# Fitting a nanobody to a strand edge and its neighbouring helices

## The starting design and how it sat

The target was an antibiotic biosynthesis monooxygenase from Roseobacteraceae, possibly one domain of a longer protein. The binder was a nanobody, which meets its target mainly through three loops, CDR1, CDR2 and CDR3. Both chains are numbered sequentially from their first residue.

Target sequence: MAVLVIAELKTAYERRDTLLEFVQTLAAHSRAEPGCLSYRPMLDVDQAGTIVIVEKWQSAAALEAHGQTAHMADFKAELGGVEVSIETFDIANPS

Starting binder sequence: QVQLVESGGGLVQAGGSLRLSCAASRRILSRYVVAWFRQAPGKEREFVAKIGSFSGRTTYGDSVKGRFTISRDNAEYLVYLQMDSLKPEDTAVYYCAAGIFAAVSYTPEEYDYWGQGTQVTVSS

This is the structural model for those sequences.
Amino acid sequence: MAVLVIAELKTAYERRDTLLEFVQTLAAHSRAEPGCLSYRPMLDVDQAGTIVIVEKWQSAAALEAHGQTAHMADFKAELGGVEVSIETFDIANPS
Amino acid sequence: QVQLVESGGGLVQAGGSLRLSCAASRRILSRYVVAWFRQAPGKEREFVAKIGSFSGRTTYGDSVKGRFTISRDNAEYLVYLQMDSLKPEDTAVYYCAAGIFAAVSYTPEEYDYWGQGTQVTVSS
């Protein structure tokens, strides 16, 4: 089973561009991981301080490994004042 | 302030069943992954099961898969752990925990809130 992840990052608008830089760095590293099928950060057109990340992982094991990476730890260190929500869904592997 | 309260622990014979409850606030249940961990004397906390806030996606530790079921009741603000086919090895203090990044990890460090624990003792 592949895993779909929807992460929502809400911050004050004046901090959005700084957070986006960290998100872009995270995305570049995450796309290189084994089992990352896609990693897509997006700006919410109606909520100026909100970034959404839609991710697809080949397996739950690949997602678990992603959660333990240095680039995830580095990213989490930059989330002061950011409201985070994360949902995961099992999906059919698109193979 | 503690936001998670476990109940339902006790003494049960091997092969028996027990249901644990975790009372959590609406705020916790709407955003956080909720999980059960357990700790036997002299051992580290062991991941038991977790359930996603919106999706209801469940994950189980290998030692309990097929015997334990995690579920949630959003109307009552409860998360349950149904424990069937209990073994003496299941004897432990069971903790309810909640975390945001727990969605992508099993480690106790990803859980922001912890209950005080409820004792489960399985006699042979």

A model predicted both the complexes and how well each should bind; nothing here was measured.

In the starting pose, CDR2 lay along the target strand that runs through E87, T88, F89 and D90. Binder S53, F54 and S55 met E87, while binder R57 reached T88, F89 and D90, with a salt bridge to D90. In CDR1, binder R31 paired with the target's E83 and hydrogen-bonded to the backbone of V84. CDR3 covered the greasier ground: binder I100 and F101 lay against the target's V84 and I86, F101 also reached M72, K76 and L79, and V104 touched L63. Nearby, binder Y106 rested on E64 and binder E110 formed a salt bridge with K76.

Each candidate below changed the template, meaning the best design so far.

## CDR2 beside E87

The first candidate carried the swap F54K. In the starting design, the ring of F54 lay against the target's E87 and F89, and its backbone hydrogen-bonded to E87.

Predicted affinity rose, and F54K joined the template. K54 kept the backbone hydrogen bond and the contact with E87 but gave up F89. Elsewhere, R31 lost its salt bridge with E83, S55 lost a side-chain hydrogen bond to E87, and R57 gained contact with V3. A likely reason for the gain is that a positive side chain suits the neighbourhood of a negative E87 better than a neutral ring does.

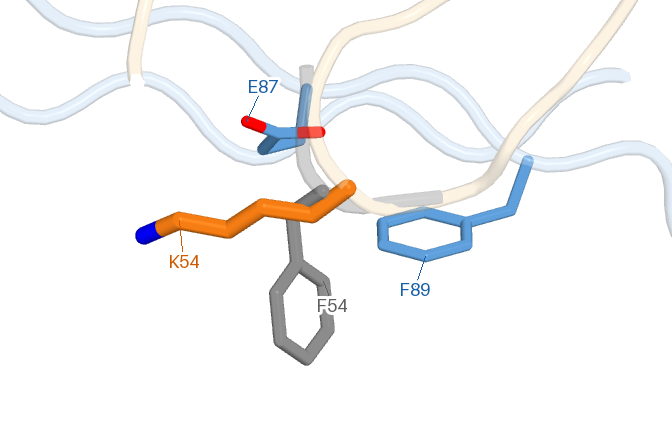
F54K in CDR2, with the old side chain in gray, the new one in orange and the target's E87 and F89 in blue. In every panel, a dashed line is a polar contact in that particular model; the discussion ignores those that don't recur across predictions.

## CDR3 over the helices

Next came V104M. V104 sat in CDR3, where its short side chain touched only L63 on a target helix.

Computed binding went up again, so the template now held F54K and V104M. M104 touched L63, G67 and I86, bridging helix and strand, and S55 regained its side-chain hydrogen bond to E87. The longer hydrophobic side chain probably helped by covering more of this nonpolar patch.

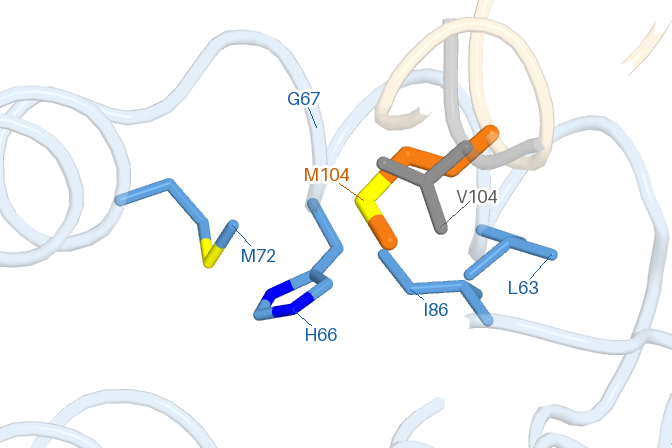
V104M in CDR3, with the target's L63, H66, G67, M72 and I86.

Y106E came next, two positions along the same loop. Y106 lay against the target's E64, a negatively charged helix residue.

The prediction hardly moved, and the template stayed as it was. E106 placed a second negative charge close to E64. That repulsion would be expected to cost something, but the contacts do not show what offset it.

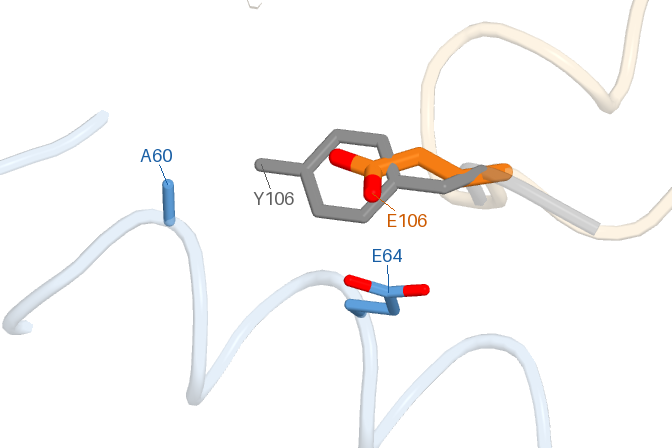
Y106E in CDR3, with the target's A60 and E64.

The following candidate returned to position 104 with M104T, replacing the methionine that spanned L63, G67 and I86.

Predicted affinity fell, and M104 was kept. T104 held on to L63 alone, although neighbouring S105 gained a hydrogen bond to Q68. Threonine is shorter and more polar than methionine, which probably left the nonpolar patch less well covered.

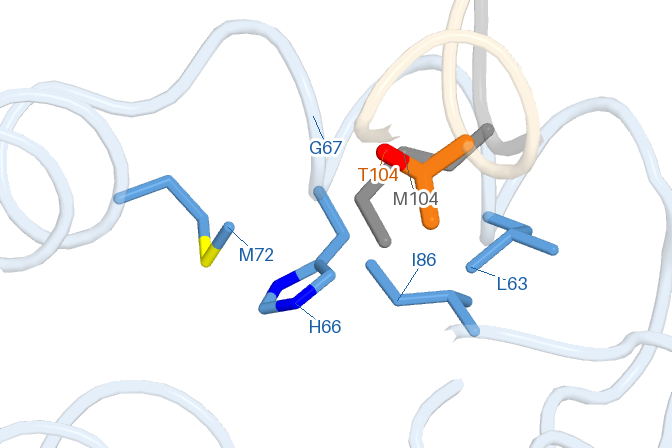
M104T in CDR3, with the target's L63, H66, G67, M72 and I86.

Two swaps were then made together, F101L + Y106E. F101 reached into a pocket lined by the target's M72, K76, L79 and I86; Y106 still rested on E64.

Computed binding went down, and neither swap was kept. L101 touched only M72 and K76, and I100 lost its contact with I86. E106 again sat near the like charge of E64, while T107 gained a hydrogen bond to Q68 and D112 a salt bridge with K76. Since Y106E alone had made almost no difference to this same template, the loss points towards F101L, perhaps because leucine is smaller than phenylalanine and fills less of the pocket.

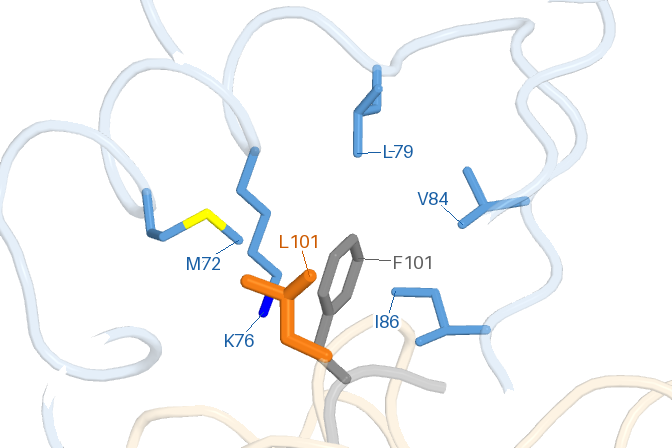
F101L in CDR3, from the candidate F101L + Y106E, with the target's M72, K76, L79, V84 and I86.

S105Y tested the residue between M104 and Y106. S105 was small and made only marginal contact with the target's E64 and Q68.

The candidate was predicted to bind less well than the template, which did not change. Y105 did find a partner, resting on G67 and hydrogen-bonding to its backbone, but M104 lost its contact with I86. The bulk of the tyrosine may have disturbed its neighbour, costing more than its own contacts returned.

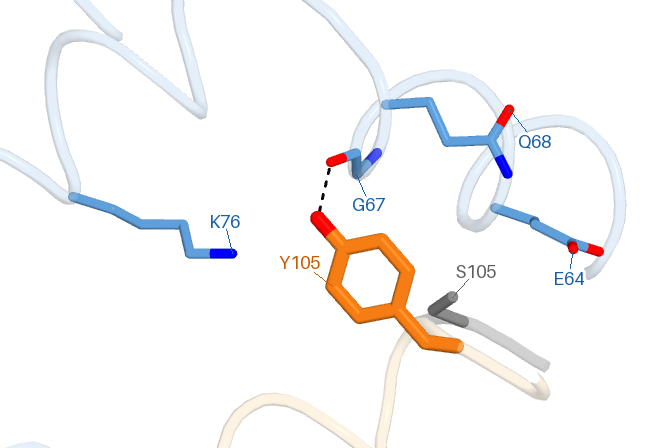
S105Y in CDR3, with the target's E64, G67, Q68 and K76.

## CDR2 along the strand, from E87 to D90

R57K exchanged one positive residue for another. R57 held a salt bridge with the target's D90, hydrogen-bonded to T88 and lay against T88, F89 and D90.

Predicted affinity dropped sharply, so R57 remained. K57 kept the salt bridge but lost everything else, and over in CDR3, M104 let go of G67 and I86. Charge alone was apparently not enough: arginine has more hydrogen-bonding groups than lysine and a broader flat surface to lay on the strand.

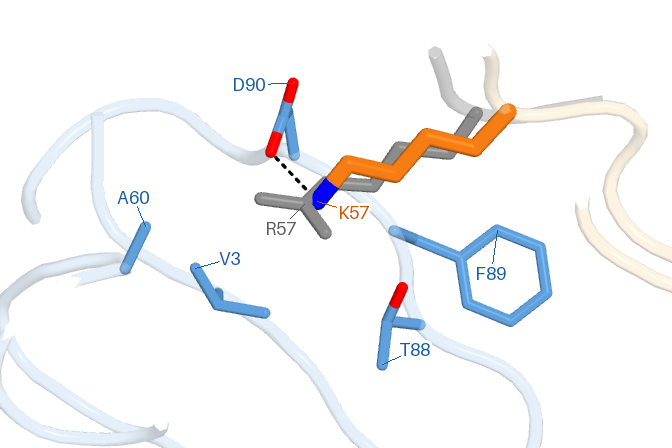
R57K in CDR2, with the target's V3, A60, T88, F89 and D90.

Another pair followed, S53I + F101S. S53 hydrogen-bonded to the target's E87, and F101 filled the pocket formed by M72, K76, L79 and I86.

Computed binding fell a long way, and both swaps were dropped. The model did not settle on a trustworthy placement for this candidate, so its new contacts cannot be read. Both changes ran against their surroundings, a nonpolar residue beside a charged one and a small polar residue in a greasy pocket, but the trial cannot divide the blame.

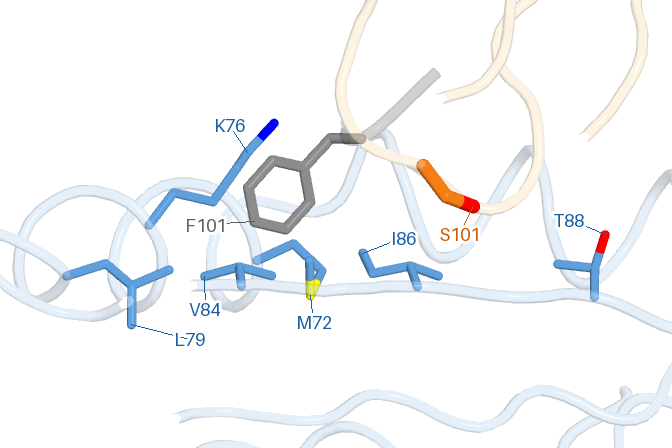
F101S, from the candidate S53I + F101S, laid onto the template's pose, with the target's M72, K76, L79, V84, I86 and T88.

S53D then changed position 53 by itself, again replacing the serine that hydrogen-bonded to E87.

The prediction was poorer than for the template, which kept S53. D53 still met E87, but through its backbone, with its side chain holding a negative charge close to the target's own. Repulsion between the two is the likely cost.

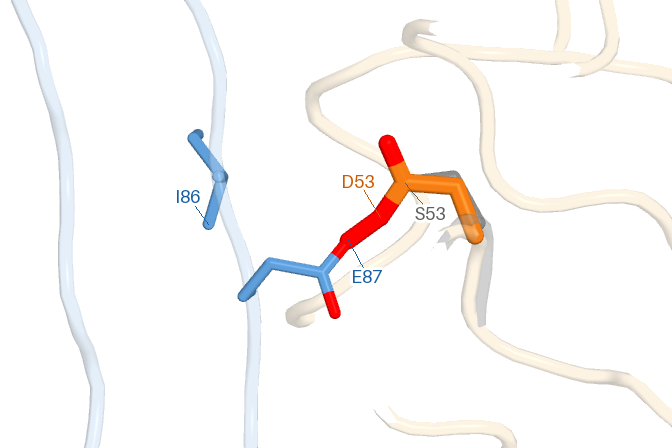
S53D in CDR2, with the target's I86 and E87.

## CDR3 and CDR1 around V84

I100F enlarged a CDR3 residue that lay against the target's V84 and I86.

Predicted affinity fell steeply, leaving I100 in place. F100 touched V84 but not I86. R31 also lost its hydrogen bond to the V84 backbone, and M104 its contacts with G67 and I86. The likely explanation is that the larger aromatic ring did not fit where isoleucine had, and the neighbouring contacts suffered with it.

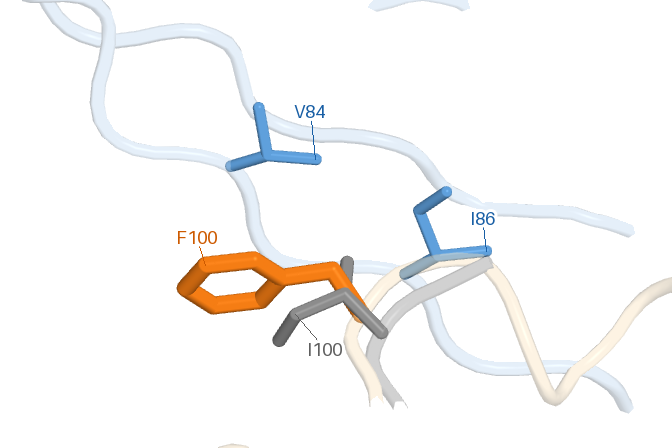
I100F in CDR3, with the target's V84 and I86.

R31I moved to CDR1. By this stage R31 lay against the target's E83 and hydrogen-bonded to the backbone of V84, without the salt bridge seen at the start.

Computed binding declined, and R31 stayed. I31 made no lasting contact with the target, although S105 gained a hydrogen bond to Q68. An isoleucine side chain cannot hydrogen-bond, which probably explains why the link to V84 was lost.

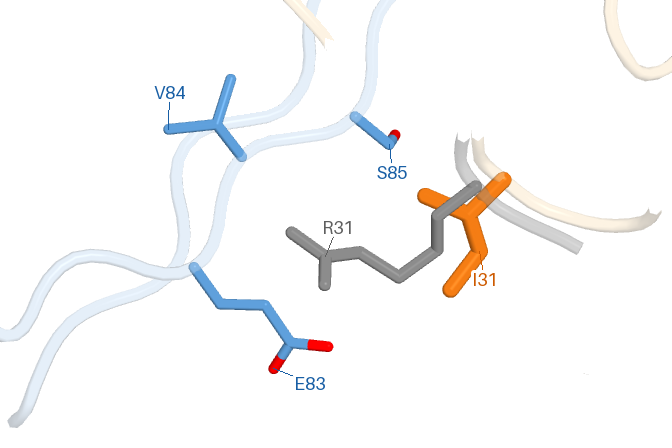
R31I in CDR1, with the target's E83, V84 and S85.

Y106I came back to the CDR3 residue whose ring rested on E64.

This time the prediction improved, and the template became F54K, V104M and Y106I. I106 met E64 through a backbone hydrogen bond instead of side-chain contact. The aromatic ring was evidently not needed here, but the contacts do not fully explain why isoleucine did better.

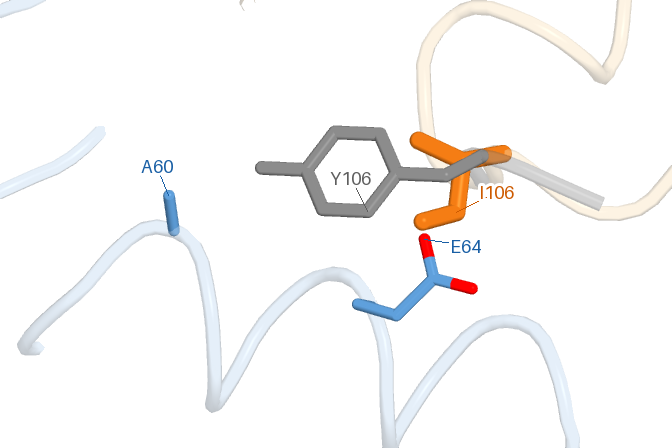
Y106I in CDR3, with the target's A60 and E64.

Two swaps in different loops came next, R31N + T107A. R31 now offered only its hydrogen bond to the V84 backbone, and T107, in CDR3, just grazed the target's E64 and Q68.

Predicted affinity climbed, and both swaps entered the template. N31 kept the bond to V84 and added a hydrogen bond and close contact with S85. A107 grazed the same residues as before, while M104 lost G67. The new contacts were at N31, whose short polar side chain suits a polar neighbour such as S85, but the two swaps were never tested apart.

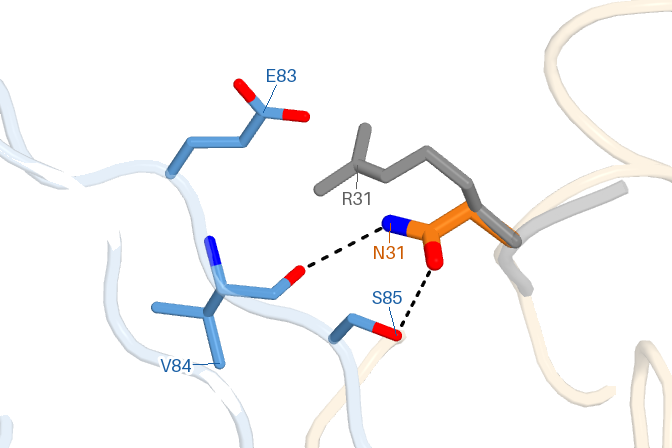
R31N in CDR1, from the candidate R31N + T107A, with the target's E83, V84 and S85.

## CDR3 between V84 and K76

I100M + E110L changed two CDR3 residues. I100 lay against the target's V84 and I86, and E110 held a salt bridge with K76.

Computed binding went down heavily, and the template was left alone. M100 touched V84 and K76 but not I86, and L110 rested on G67. M104 gained M72 and D112 formed a salt bridge with K76, yet N31 lost all its contacts with V84 and S85. Losing the CDR1 contacts may account for much of the fall, though this candidate alone cannot say which swap caused it.

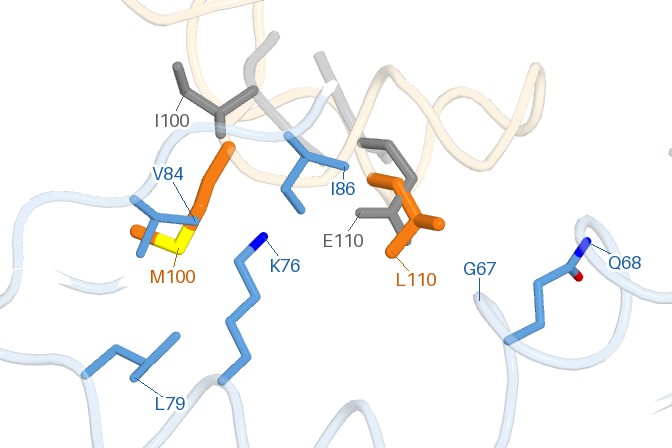
I100M + E110L in CDR3, with the target's G67, Q68, K76, L79, V84 and I86.

I100M was then tried alone, against the same V84 and I86.

The predicted loss was again large, and I100 stayed. M100 kept V84 but not I86, and N31 once more lost its hold on V84 and S85. Methionine is longer and more flexible than isoleucine, and that change of shape probably unsettled both loops.

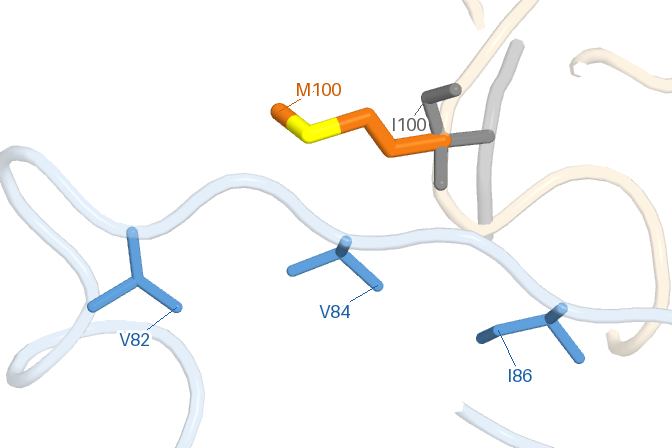
I100M in CDR3, with the target's V82, V84 and I86.

E110L was also tried alone, removing the salt bridge with K76.

Predicted affinity was essentially level, so the template did not change. L110 only brushed G67 and K76. S105 exchanged its hydrogen bond to Q68 for contact with G67, and M104 gained V5. These small exchanges may have balanced the lost salt bridge.

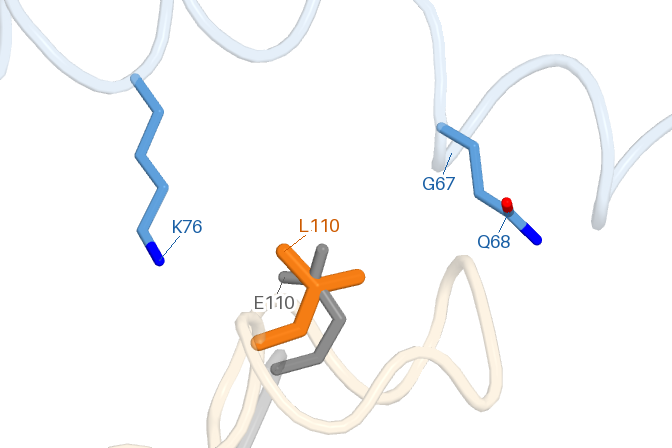
E110L in CDR3, with the target's G67, Q68 and K76.

## The finished design

That was the end of the series. The best design was the template carrying R31N, F54K, V104M, Y106I and T107A, and its predicted affinity was far above that of the starting design.

Final binder sequence: QVQLVESGGGLVQAGGSLRLSCAASRRILSNYVVAWFRQAPGKEREFVAKIGSKSGRTTYGDSVKGRFTISRDNAEYLVYLQMDSLKPEDTAVYYCAAGIFAAMSIAPEEYDYWGQGTQVTVSS

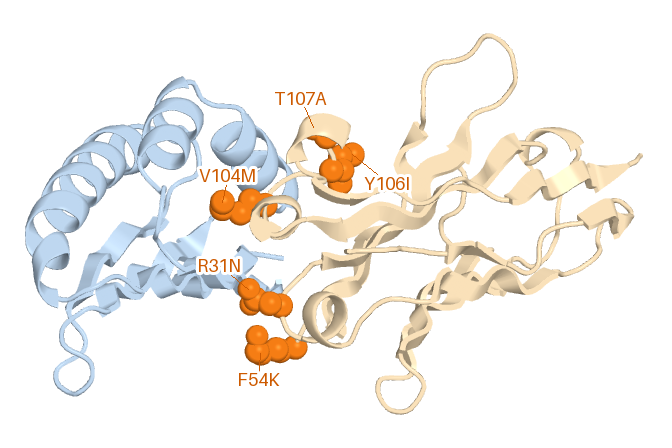
The whole final complex, with the target in pale blue, the binder in pale orange and the side chains that differ from the start as orange spheres.

## What this target wants from a binder

Along the target's E87 to D90 strand, the predictions favor a CDR2 that is polar and positively charged where it meets acids. Arginine at 57 looked important, since lysine kept the charge and still lost heavily. Lysine at 54 was preferred to phenylalanine. Serine suited 53: aspartate there was worse, and isoleucine failed in a pair that leaves its own share unknown.

Around V84 and I86, they favor isoleucine at 100, with both phenylalanine and methionine costing a great deal. Phenylalanine at 101 appears to fill the pocket near M72, K76 and L79, though its replacements were only tested alongside other swaps. Methionine at 104 did better than valine or threonine, and a small residue at 105 did better than tyrosine.

At 106, isoleucine was favored over tyrosine, while glutamate brought no gain beside E64. At 31, a side chain able to hydrogen-bond seems useful near V84 and S85; asparagine's advantage there is shared with T107A. Position 110 tolerated losing its charge.

The things to avoid, on these predictions, are negative charge beside E87, altered bulk or shape at 100, and short or polar residues facing the nonpolar patch around L63 and I86.